The target is ribosomal silencing factor RsfS from Caldisericota.

Target sequence: MLKGRELASFIAKIIKDKKGRDIQIVNIRNIAVFTDYFVVSTVEVAEHGEAVMEEIWKKLKFENNLIPFVEQDKTSDWIVLDYGDVMVHIMTEEKREFYRIEELWSNEDKSAAK

Starting antibody Fv, numbered sequentially along each chain: VH: QVQLQESGPGLVKPSETLSLTCTVSGGSTNDIYVLRGWIRQPPGKGLEWIGSIFLEVIKYYNPSLKSRVTISVDTSKNQFSLKMNSMTAADTAVYYCARSAAVEPGRIPIGPFNGFHYWGQGTLVTVSS VL: QSALTQPPSVSGAPGQRVAISCTGSSANIGSDNYVHWYQQLPRTAPKLLIYGSHNRASGVPDRFSGSQSGTSASLVITGLQPEDEADYFCQSLDTSLRALVFGTGTKVTVL

In silico complex, binder last:
């Protein structure tokens, strides 16, 4: 079953293939309440973010039998997919720059899918 | 220092919606990376976690309440809110807002589950016809 | 939801040692989740005493200490003082419920 860092890496690859930018896997185990990893990415516009979200959802559901928790909200400029131990953040540049959530984590685990 | 203050009605009729706001004062503008929570305590009873929010979009709710609870943040006003639908007499309690210590970028954070370092004074909400 | 189990009350004379247990399960304390402790004086908000299972919050005297082992945690008060008479709550994460959970609460009485 795909989970943890392997799940994060799989999602990062999907985002890269859908042309997401500044993709980072962030280890947040010591900060976040229920999640071990953030996968953070930047998109140009809301429609791009929705396309990325739909591709992640499709591949995880049909290729990995994973469905996200539905209790997280999303907005046009910040989409969240909560897979439990991995949480995906698809953000516009403005939200990405304001929150800088990749800075929350340990120095050891800043990796970007290229 | 960081201070929290609950505001909202003290009396709610059965079936109506409770709306509370927590205003945070003091602290740093970098206090973005904090866990914000709502906890309640029925008179003479223990503490019950209602829900928490992290980074305005990451929300967790008590499973027994989640169908009727919404928590949100207004970062521009340094406020966060609780809405709870379909109130009943069993919901009569003191309602507290609370907040964790802030995470500082580039430092080892105080454990992922620091609990709540700052609490409001609490506000009694009575549900009565 | 399921709470962490604490004794309803403990008591001691001034200067004595009291211990408060906080019993959980494999889904919470047993999942290597930290335990926090709060003191609540009558008609006041809870106040953080111990965070991360064993760290004292700012201003908390050395006579308060916390520990965790297996599925349980413990708060110990040594040198009990009259002002320690209060309710005490533990708190942890429950991974299976995806929820924060509080203990049932313990009233400490100073005799």
């Amino acid at each position: 079953m795909l989970k943890g860092r392997e799940l994060a890496s799989f999602i990062a690859k999907i985002i890269k293939d859908k042309k997401g930018r500044d993709i980072q896997i962030v280890n947040i185990r010591n900060i976040a309440v229920f999640t071990d990893y953030f996968v953070v990415s930047t998109v140009e516009v809301a429609e791009h973010g929705e396309a990325v979200m739909e591709e992640i959802w499709k591949k995880l559901k049909f290729e990995n039998n994973l469905i996200p928790f539905v209790e997280q909200d999303k907005t046009s400029d910040w989409i969240v997919l909560d897979y439990g131990d991995v949480m995906v953040h698809i953000m516009t540049e403005e939200k990405r720059e304001f929150y800088r959530i990749e800075e929350l984590w340990s120095n050891e685990d800043k990796s970007a899918a290229k | 220092q960081v201070q929290l203050q609950e505001s909202g009605p003290g009396l709610v009729k059965p079936s109506e919606t409770l709306s509370l706001t927590c205003t945070v004062s003091g602290g740093s503008t970098n206090d973005i990376y904090v866990l914000r929570g709502w906890i309640r305590q029925p008179p003479g009873k223990g503490l019950e976690w209602i829900g928490s929010i992290f980074l305005e979009v990451i929300k967790y709710y008590n499973p027994s309440l989640k169908s009727r609870v919404t928590i949100s943040v207004d970062t521009s006003k340094n406020q966060f809110s609780l809405k709870m639908n379909s109130m009943t007499a069993a919901d009569t309690a003191v309602y507290y807002c609370a907040r964790s210590a802030a995470v500082e970028p580039g430092r080892i954070p105080i454990g992922p589950f620091n609990g709540f370092h700052y609490w409001g004074q609490g506000t009694l909400v009575t549900v009565s016809s | 939801q399921s709470a962490l189990t604490q004794p309803p009350s403990v008591s001691g004379a001034p200067g004595q040692r009291v211990a408060i247990s906080c019993t959980g399960s494999s889904a919470n304390i047993g999942s290597d989740n930290y335990v926090h402790w709060y003191q609540q004086l009558p008609r006041t908000a809870p106040k953080l005493l111990i965070y991360g299972s064993h760290n004292r919050a700012s201003g908390v005297p050395d006579r308060f200490s916390g520990s965790q082992s297996g599925t349980s945690a413990s708060l110990v008060i040594t040198g009990l003082q009259p002002e320690d008479e209060a309710d005490y709550f533990c708190q942890s994460l429950d991974t299976s419920l995806r929820a924060l959970v509080f203990g049932t609460g313990t009233k400490v009485t100073v005799l």

All structures and binding effects here came from computation, not measurement.

## Mutant 1: heavy E56G and Y60M, light R98S

In the starting design, our first baseline, heavy Glu56 touched target Trp78, hydrogen-bonded to Tyr99 and formed a salt bridge with Lys95. Heavy Tyr60 lay against target Phe34, while light Arg98 touched Phe34 and Phe69 and paired with Asp82.

In our computational screen, these substitutions were predicted to weaken binding sharply. No reliable pose emerged. Losing charge pairs and an aromatic ring together may have been too much, and the baseline stayed.

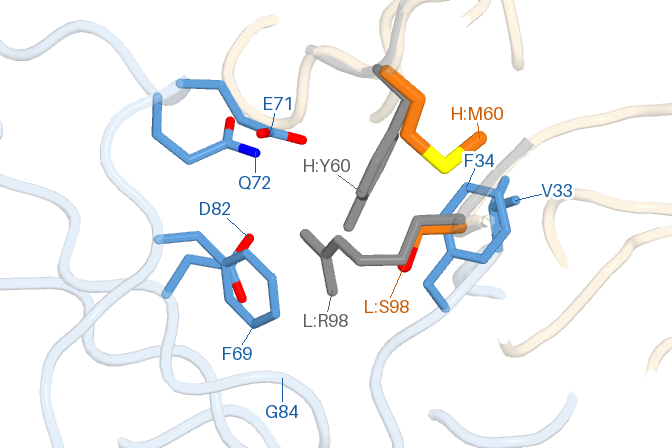
Light R98S and heavy Y60M laid onto the baseline pose near target Phe34, Phe69 and Asp82, with old side chains gray, new ones orange and target residues blue. Dashes in these pictures mark polar contacts in a single prediction; the description keeps to bonds found in a majority of the models.

## Mutant 2: heavy V57I and I110A

Heavy Val57, in CDR-H2, rested on the target's strand residues Trp78 and Val80. Heavy Ile110, in CDR-H3, had no lasting contact.

Predicted binding went up, and this became the baseline. Ile57 kept valine's contacts and reached target Asp73, while Ala110 stayed unengaged. The extra carbon probably filled the site better, though the two substitutions were not tested separately.

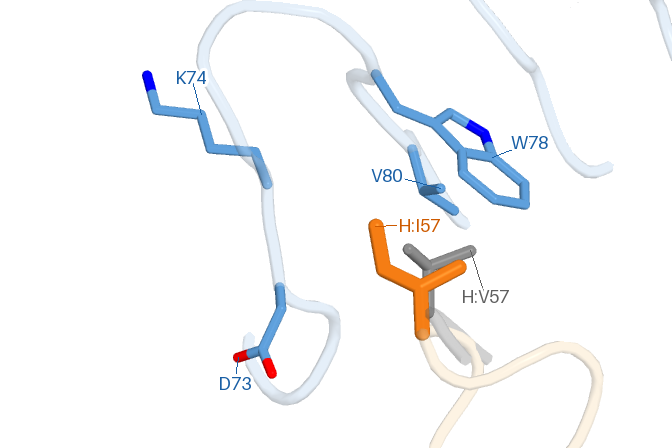
Heavy V57I beside target Asp73, Trp78 and Val80.

## Mutant 3: heavy I57F and I108P

Heavy Ile57 sat against target Asp73, Trp78 and Val80, and heavy Ile108 against Asn107.

Carrying these substitutions, the antibody was predicted to bind worse than the baseline. Phe57 reached no new partners, Pro108 lost hold of the target, and heavy Glu56 lost its hydrogen bond to target Tyr99. The ring may have fitted poorly, or proline may have constrained CDR-H3.

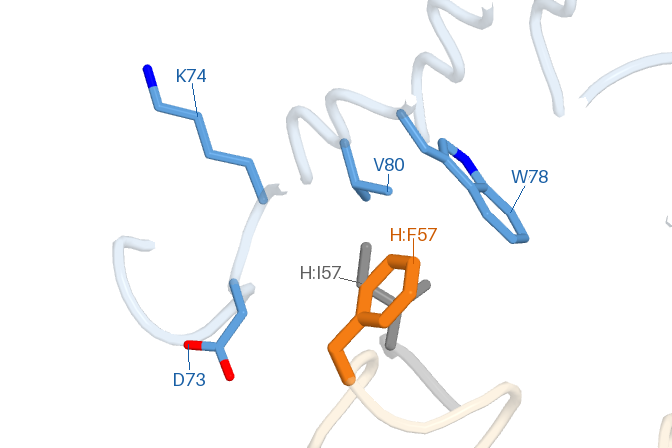
Heavy I57F beside target Asp73, Trp78 and Val80.

## Mutant 4: heavy Y60F, light D32G

Heavy Tyr60 touched target Val33 and Phe34. Light Asp32, in CDR-L1, made no steady contact.

The computed verdict was stabilizing for binding, so both substitutions were carried forward. The pose shifted: Phe60 met target Phe34 and Met87, heavy Phe54 reached Trp105 and heavy Leu55 reached Trp78, although heavy Lys59 let go of Gln72 and Asp73. Dropping the hydroxyl plausibly suited these nonpolar neighbors. Light Gly32 made no steady contact but could have helped indirectly.

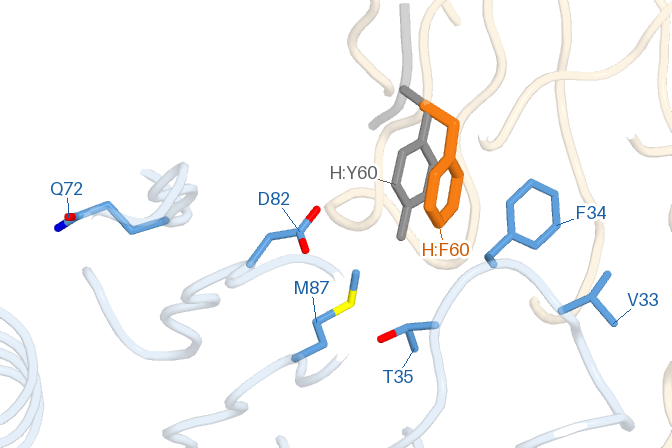
Heavy Y60F with target Val33, Phe34 and Met87.

## Mutant 5: heavy I57P, light T95L

Heavy Ile57 now touched target Glu71, Gln72, Trp78 and Val80. Light Thr95, in CDR-L3, had no regular partner.

The models marked this pair as a likely major setback. Pro57 lost target Gln72, and light Leu95 found no partner. As the pose moved, heavy Ile32 left target Phe98 and Tyr99. Proline's restricted backbone may have distorted CDR-H2.

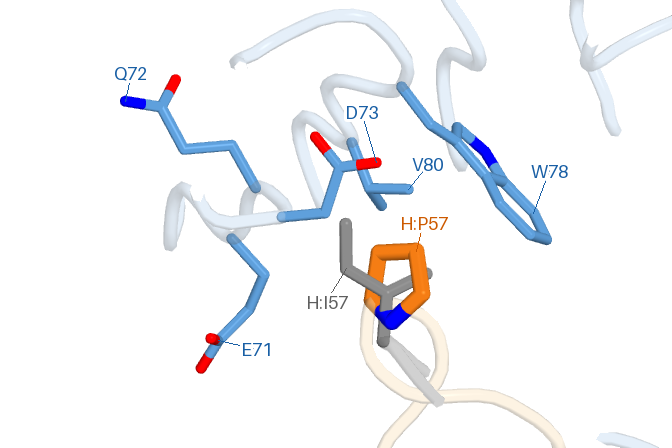
Heavy I57P among target Glu71, Gln72, Trp78 and Val80.

## Mutant 6: heavy R107Q and P109T, light L93V

Heavy Arg107 and Pro109, in CDR-H3, had no steady contacts. Light Leu93 leaned on target Val33.

Here the substitutions raised predicted binding, giving a new baseline. Heavy Gln107 made a backbone-to-backbone hydrogen bond with target Leu104, Thr109 only grazed the target, and light Val93 still touched Val33. Light Arg98 gained a hydrogen bond to target Val33's backbone and a salt bridge with Asp36. The loops may have settled more favorably, but no single substitution can take the credit.

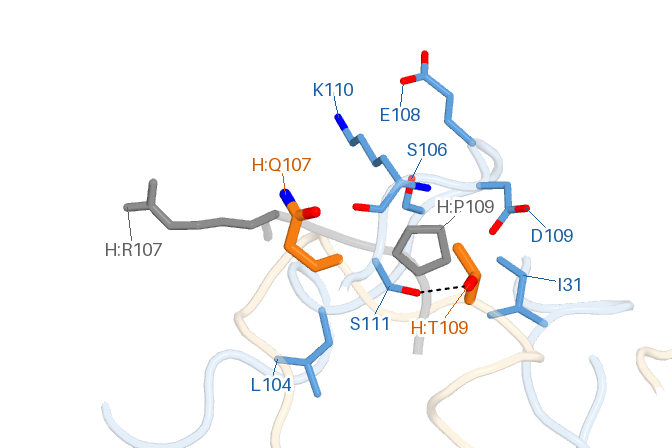
Heavy P109T and R107Q near target Ile31, Leu104, Ser106 and Glu108.

## Mutant 7: heavy A110K, light V93G and A99I

Heavy Ala110 brushed target Asn30 and Ile31. Light Val93 rested on target Val33, which light Ala99 only skimmed.

In our screen, these substitutions were predicted to leave binding about unchanged, and the baseline stood. All three new residues made only glancing contact, and light Arg98 lost its hydrogen bond to target Val33 but reached Gly84. These positions seemed fairly tolerant, although opposing effects could have cancelled.

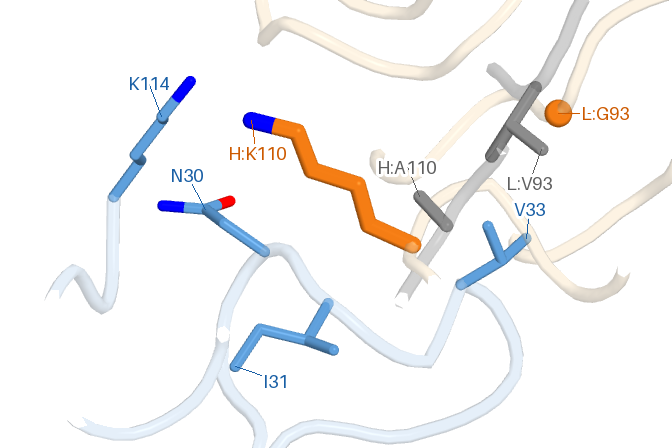
Heavy A110K and light V93G near target Asn30, Ile31 and Val33.

## Mutant 8: heavy Y33M, light R98I

Heavy Tyr33, in CDR-H1, hydrogen-bonded to target Tyr99's backbone and touched Leu104. Light Arg98 bonded to target Val33's backbone, touched Thr35 and formed salt bridges with Asp36 and Asp85.

Predicted binding fell steeply. In a shifted pose, heavy Met33 lay against target Tyr99, Ile101 and Leu104, and light Ile98 touched only Phe34. Nonpolar contact apparently could not replace the hydrogen bonds and charge pairing.

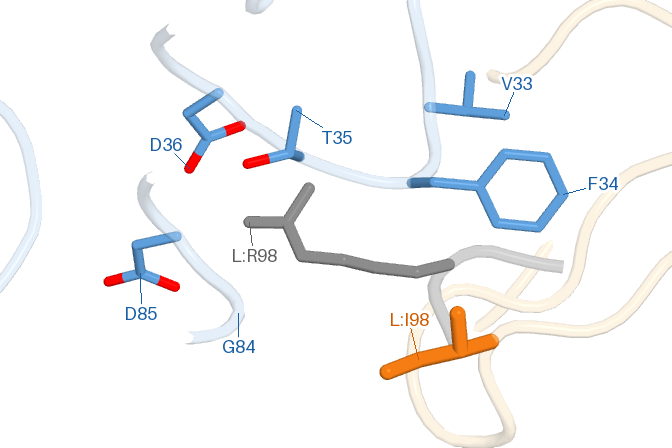
Light R98I near target Val33, Phe34, Asp36 and Asp85.

## Mutant 9: heavy K59N, light R98Y

Heavy Lys59 formed a salt bridge with target Glu71, and light Arg98 paired with Asp36 and Asp85.

With these substitutions, the antibody was expected to bind worse than the baseline. Heavy Asn59 hardly reached the target. Light Tyr98 spread across target Phe34, Thr35, Gly84 and Asp85 and hydrogen-bonded to Asp36. Even so, removing positive charges opposite acidic residues probably cost more than the ring returned.

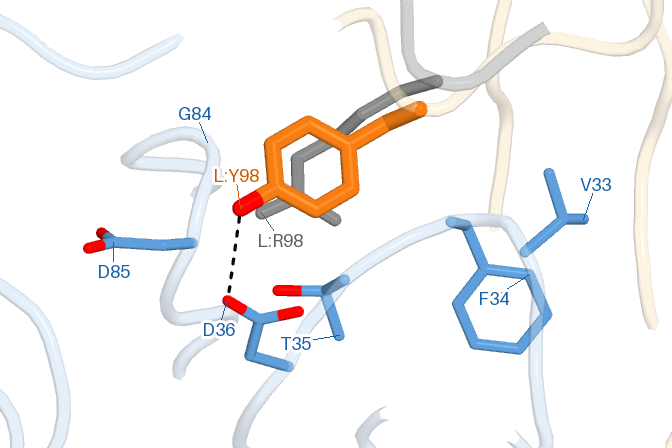
Light R98Y with target Phe34, Thr35, Asp36 and Asp85.

## Mutant 10: heavy K59N and T109H

Heavy Lys59 paired with target Glu71, while heavy Thr109 lightly touched Ile31, Ser106, Glu108 and Lys110.

The modelled effect on binding was destabilizing. Asn59 merely brushed target Glu71, and His109 brushed Glu108. With light Arg98 intact this time, the lost Lys59 salt bridge was the likelier cause, though histidine may have contributed.

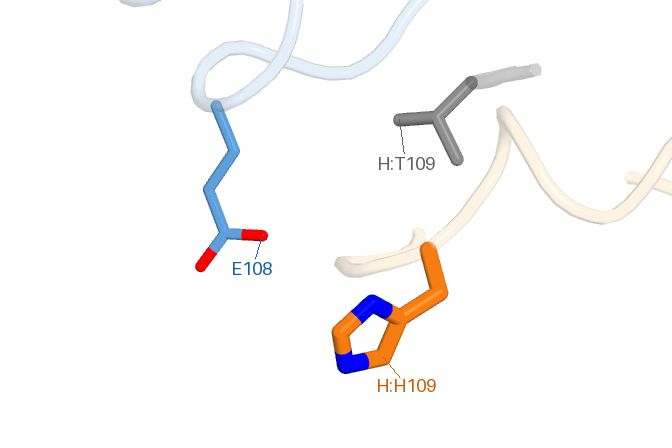
Heavy T109H near target Glu108, with the baseline laid onto the mutant's pose.

## Mutant 11: heavy I57G, light R98K

Heavy Ile57 covered target Trp78 and Val80, and light Arg98 held Val33's backbone, Asp36 and Asp85.

By prediction, this was a large step backward. The pose moved, heavy Gly57 made only faint contact, and light Lys98 touched just target Gly84. Glycine presumably left a gap. Lysine kept the charge but not the salt bridges, hinting that arginine's broad, hydrogen-bonding tip mattered.

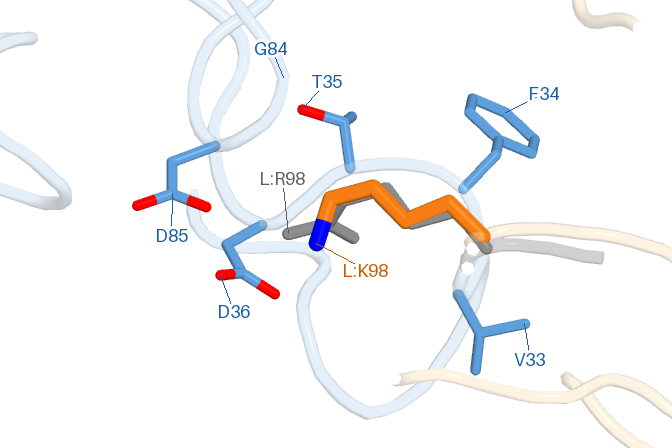
Light R98K near target Asp36, Gly84 and Asp85.

## Mutant 12: heavy P105D, light R98I

Heavy Pro105, in CDR-H3, lay against target Arg100 and Leu104. Light Arg98 engaged the target loops around Asp36 and Asp85.

This pair lowered computed binding severely. Heavy Asp105 found no steady partner, and light Ile98 again touched only target Phe34 in a shifted pose. A second steep drop with R98I pointed to the missing arginine, though the substitution never appeared alone.

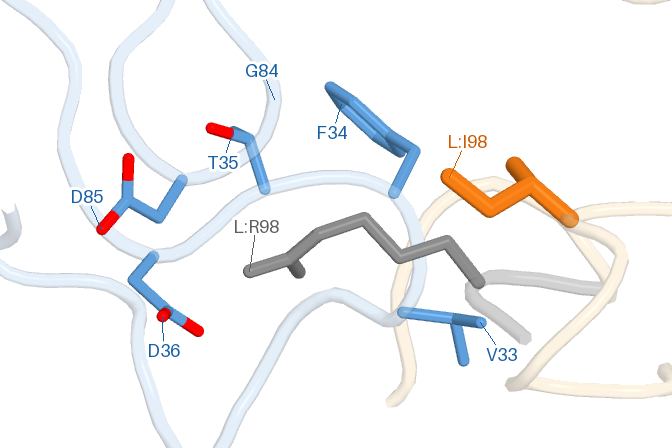
Light R98I beside target Phe34, Thr35, Asp36 and Asp85.

## Mutant 13: heavy F113W, light V93F

Heavy Phe113, in CDR-H3, touched target Phe34, and light Val93 touched Val33.

Our screen predicted that these substitutions would weaken binding. Each larger ring contacted both target residues, but heavy Phe60 and light Arg98 lost their hold on Val33, with Arg98 bonding to Phe34's backbone instead. The added bulk may have crowded this loop.

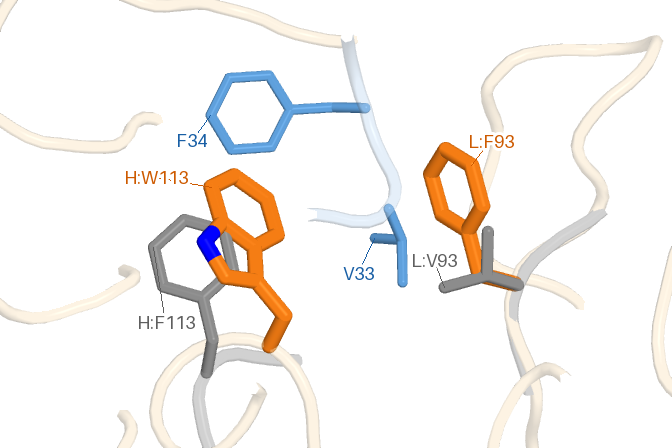
Heavy F113W and light V93F at target Val33 and Phe34, with the baseline laid onto the mutant's pose.

## Mutant 14: heavy L55N and F60W

Heavy Leu55 bridged target Trp78 and Tyr99, while heavy Phe60 sat on Val33 and Phe34.

Predicted binding was far down. Asn55 kept only target Tyr99 and Trp60 only Phe34, and the pose shifted, taking heavy Phe54 and Phe113 off Phe34. Asparagine was probably too polar for its aromatic neighbors, and tryptophan may have been too large.

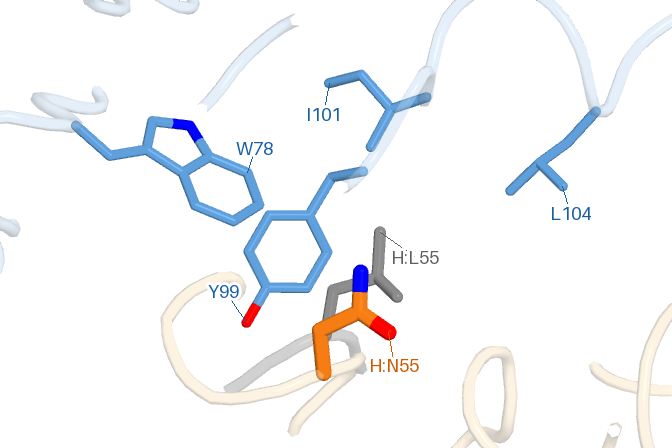
Heavy L55N near target Trp78, Tyr99, Ile101 and Leu104.

## Mutant 15: heavy G106A and I108S

Heavy Gly106 made backbone-to-backbone hydrogen bonds with target Glu103 and Leu104. Heavy Ile108 did likewise with Leu104 and Ser106, and rested on Leu104 and Trp105.

Carrying this pair, the antibody bound far worse than the baseline in our models. Both new residues only skimmed the target, and their backbone bonds vanished along with that of heavy Gln107. The loop may have needed glycine's backbone freedom, isoleucine's nonpolar anchor, or both.

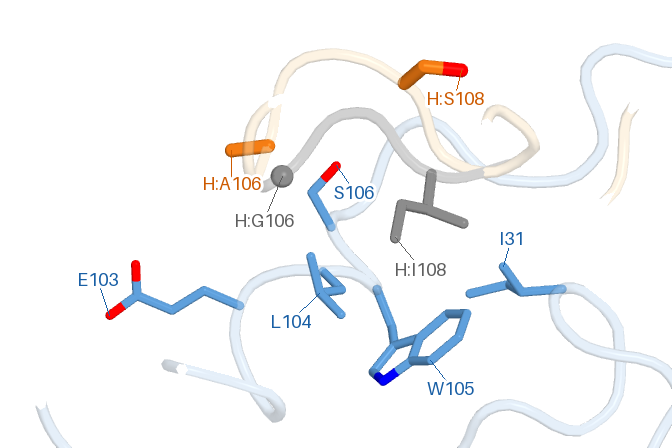
Heavy G106A and I108S near target Glu103, Leu104, Trp105 and Ser106.

## What this target wants

The best design was mutant 6, carrying heavy V57I, Y60F, R107Q, P109T and I110A with light D32G and L93V. It was predicted to bind far better than the starting antibody, with a confidently modelled interface.

Final sequence: VH: QVQLQESGPGLVKPSETLSLTCTVSGGSTNDIYVLRGWIRQPPGKGLEWIGSIFLEIIKFYNPSLKSRVTISVDTSKNQFSLKMNSMTAADTAVYYCARSAAVEPGQITAGPFNGFHYWGQGTLVTVSS VL: QSALTQPPSVSGAPGQRVAISCTGSSANIGSGNYVHWYQQLPRTAPKLLIYGSHNRASGVPDRFSGSQSGTSASLVITGLQPEDEADYFCQSVDTSLRALVFGTGTKVTVL

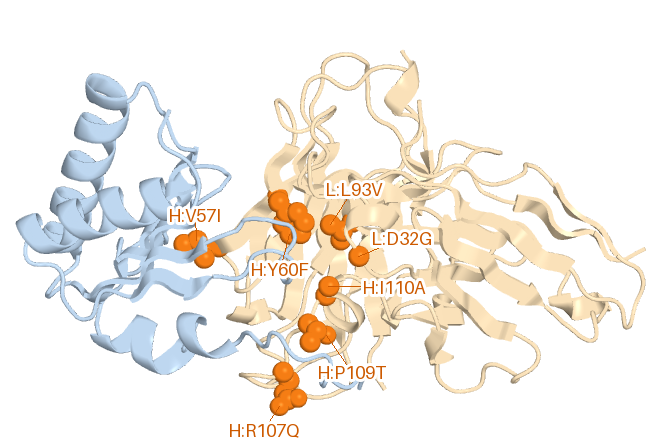
The final complex, with the target pale blue, the antibody pale orange and side chains that differ from the start as orange spheres.

The predictions favored medium-sized aliphatic residues over target Trp78 and Val80, as with heavy Leu55 and Ile57. Around target Val33 and Phe34, they favored phenylalanine at heavy 60 and 113, with a compact residue at light 93. They also favored positive charges facing the target's acids: light Arg98 for Asp36 and Asp85, and heavy Lys59 for Glu71. Heavy Tyr33 held target Tyr99's backbone, while heavy Gly106, Gln107 and Ile108 bonded through their own backbone to the stretch around Leu104.

Since substitutions always came in groups, these preferences remain inferences. The predictions argued against replacing light Arg98 or heavy Lys59, putting glycine, proline or phenylalanine at heavy 57, crowding target Val33 and Phe34 with larger rings, and disturbing heavy Gly106 and Ile108.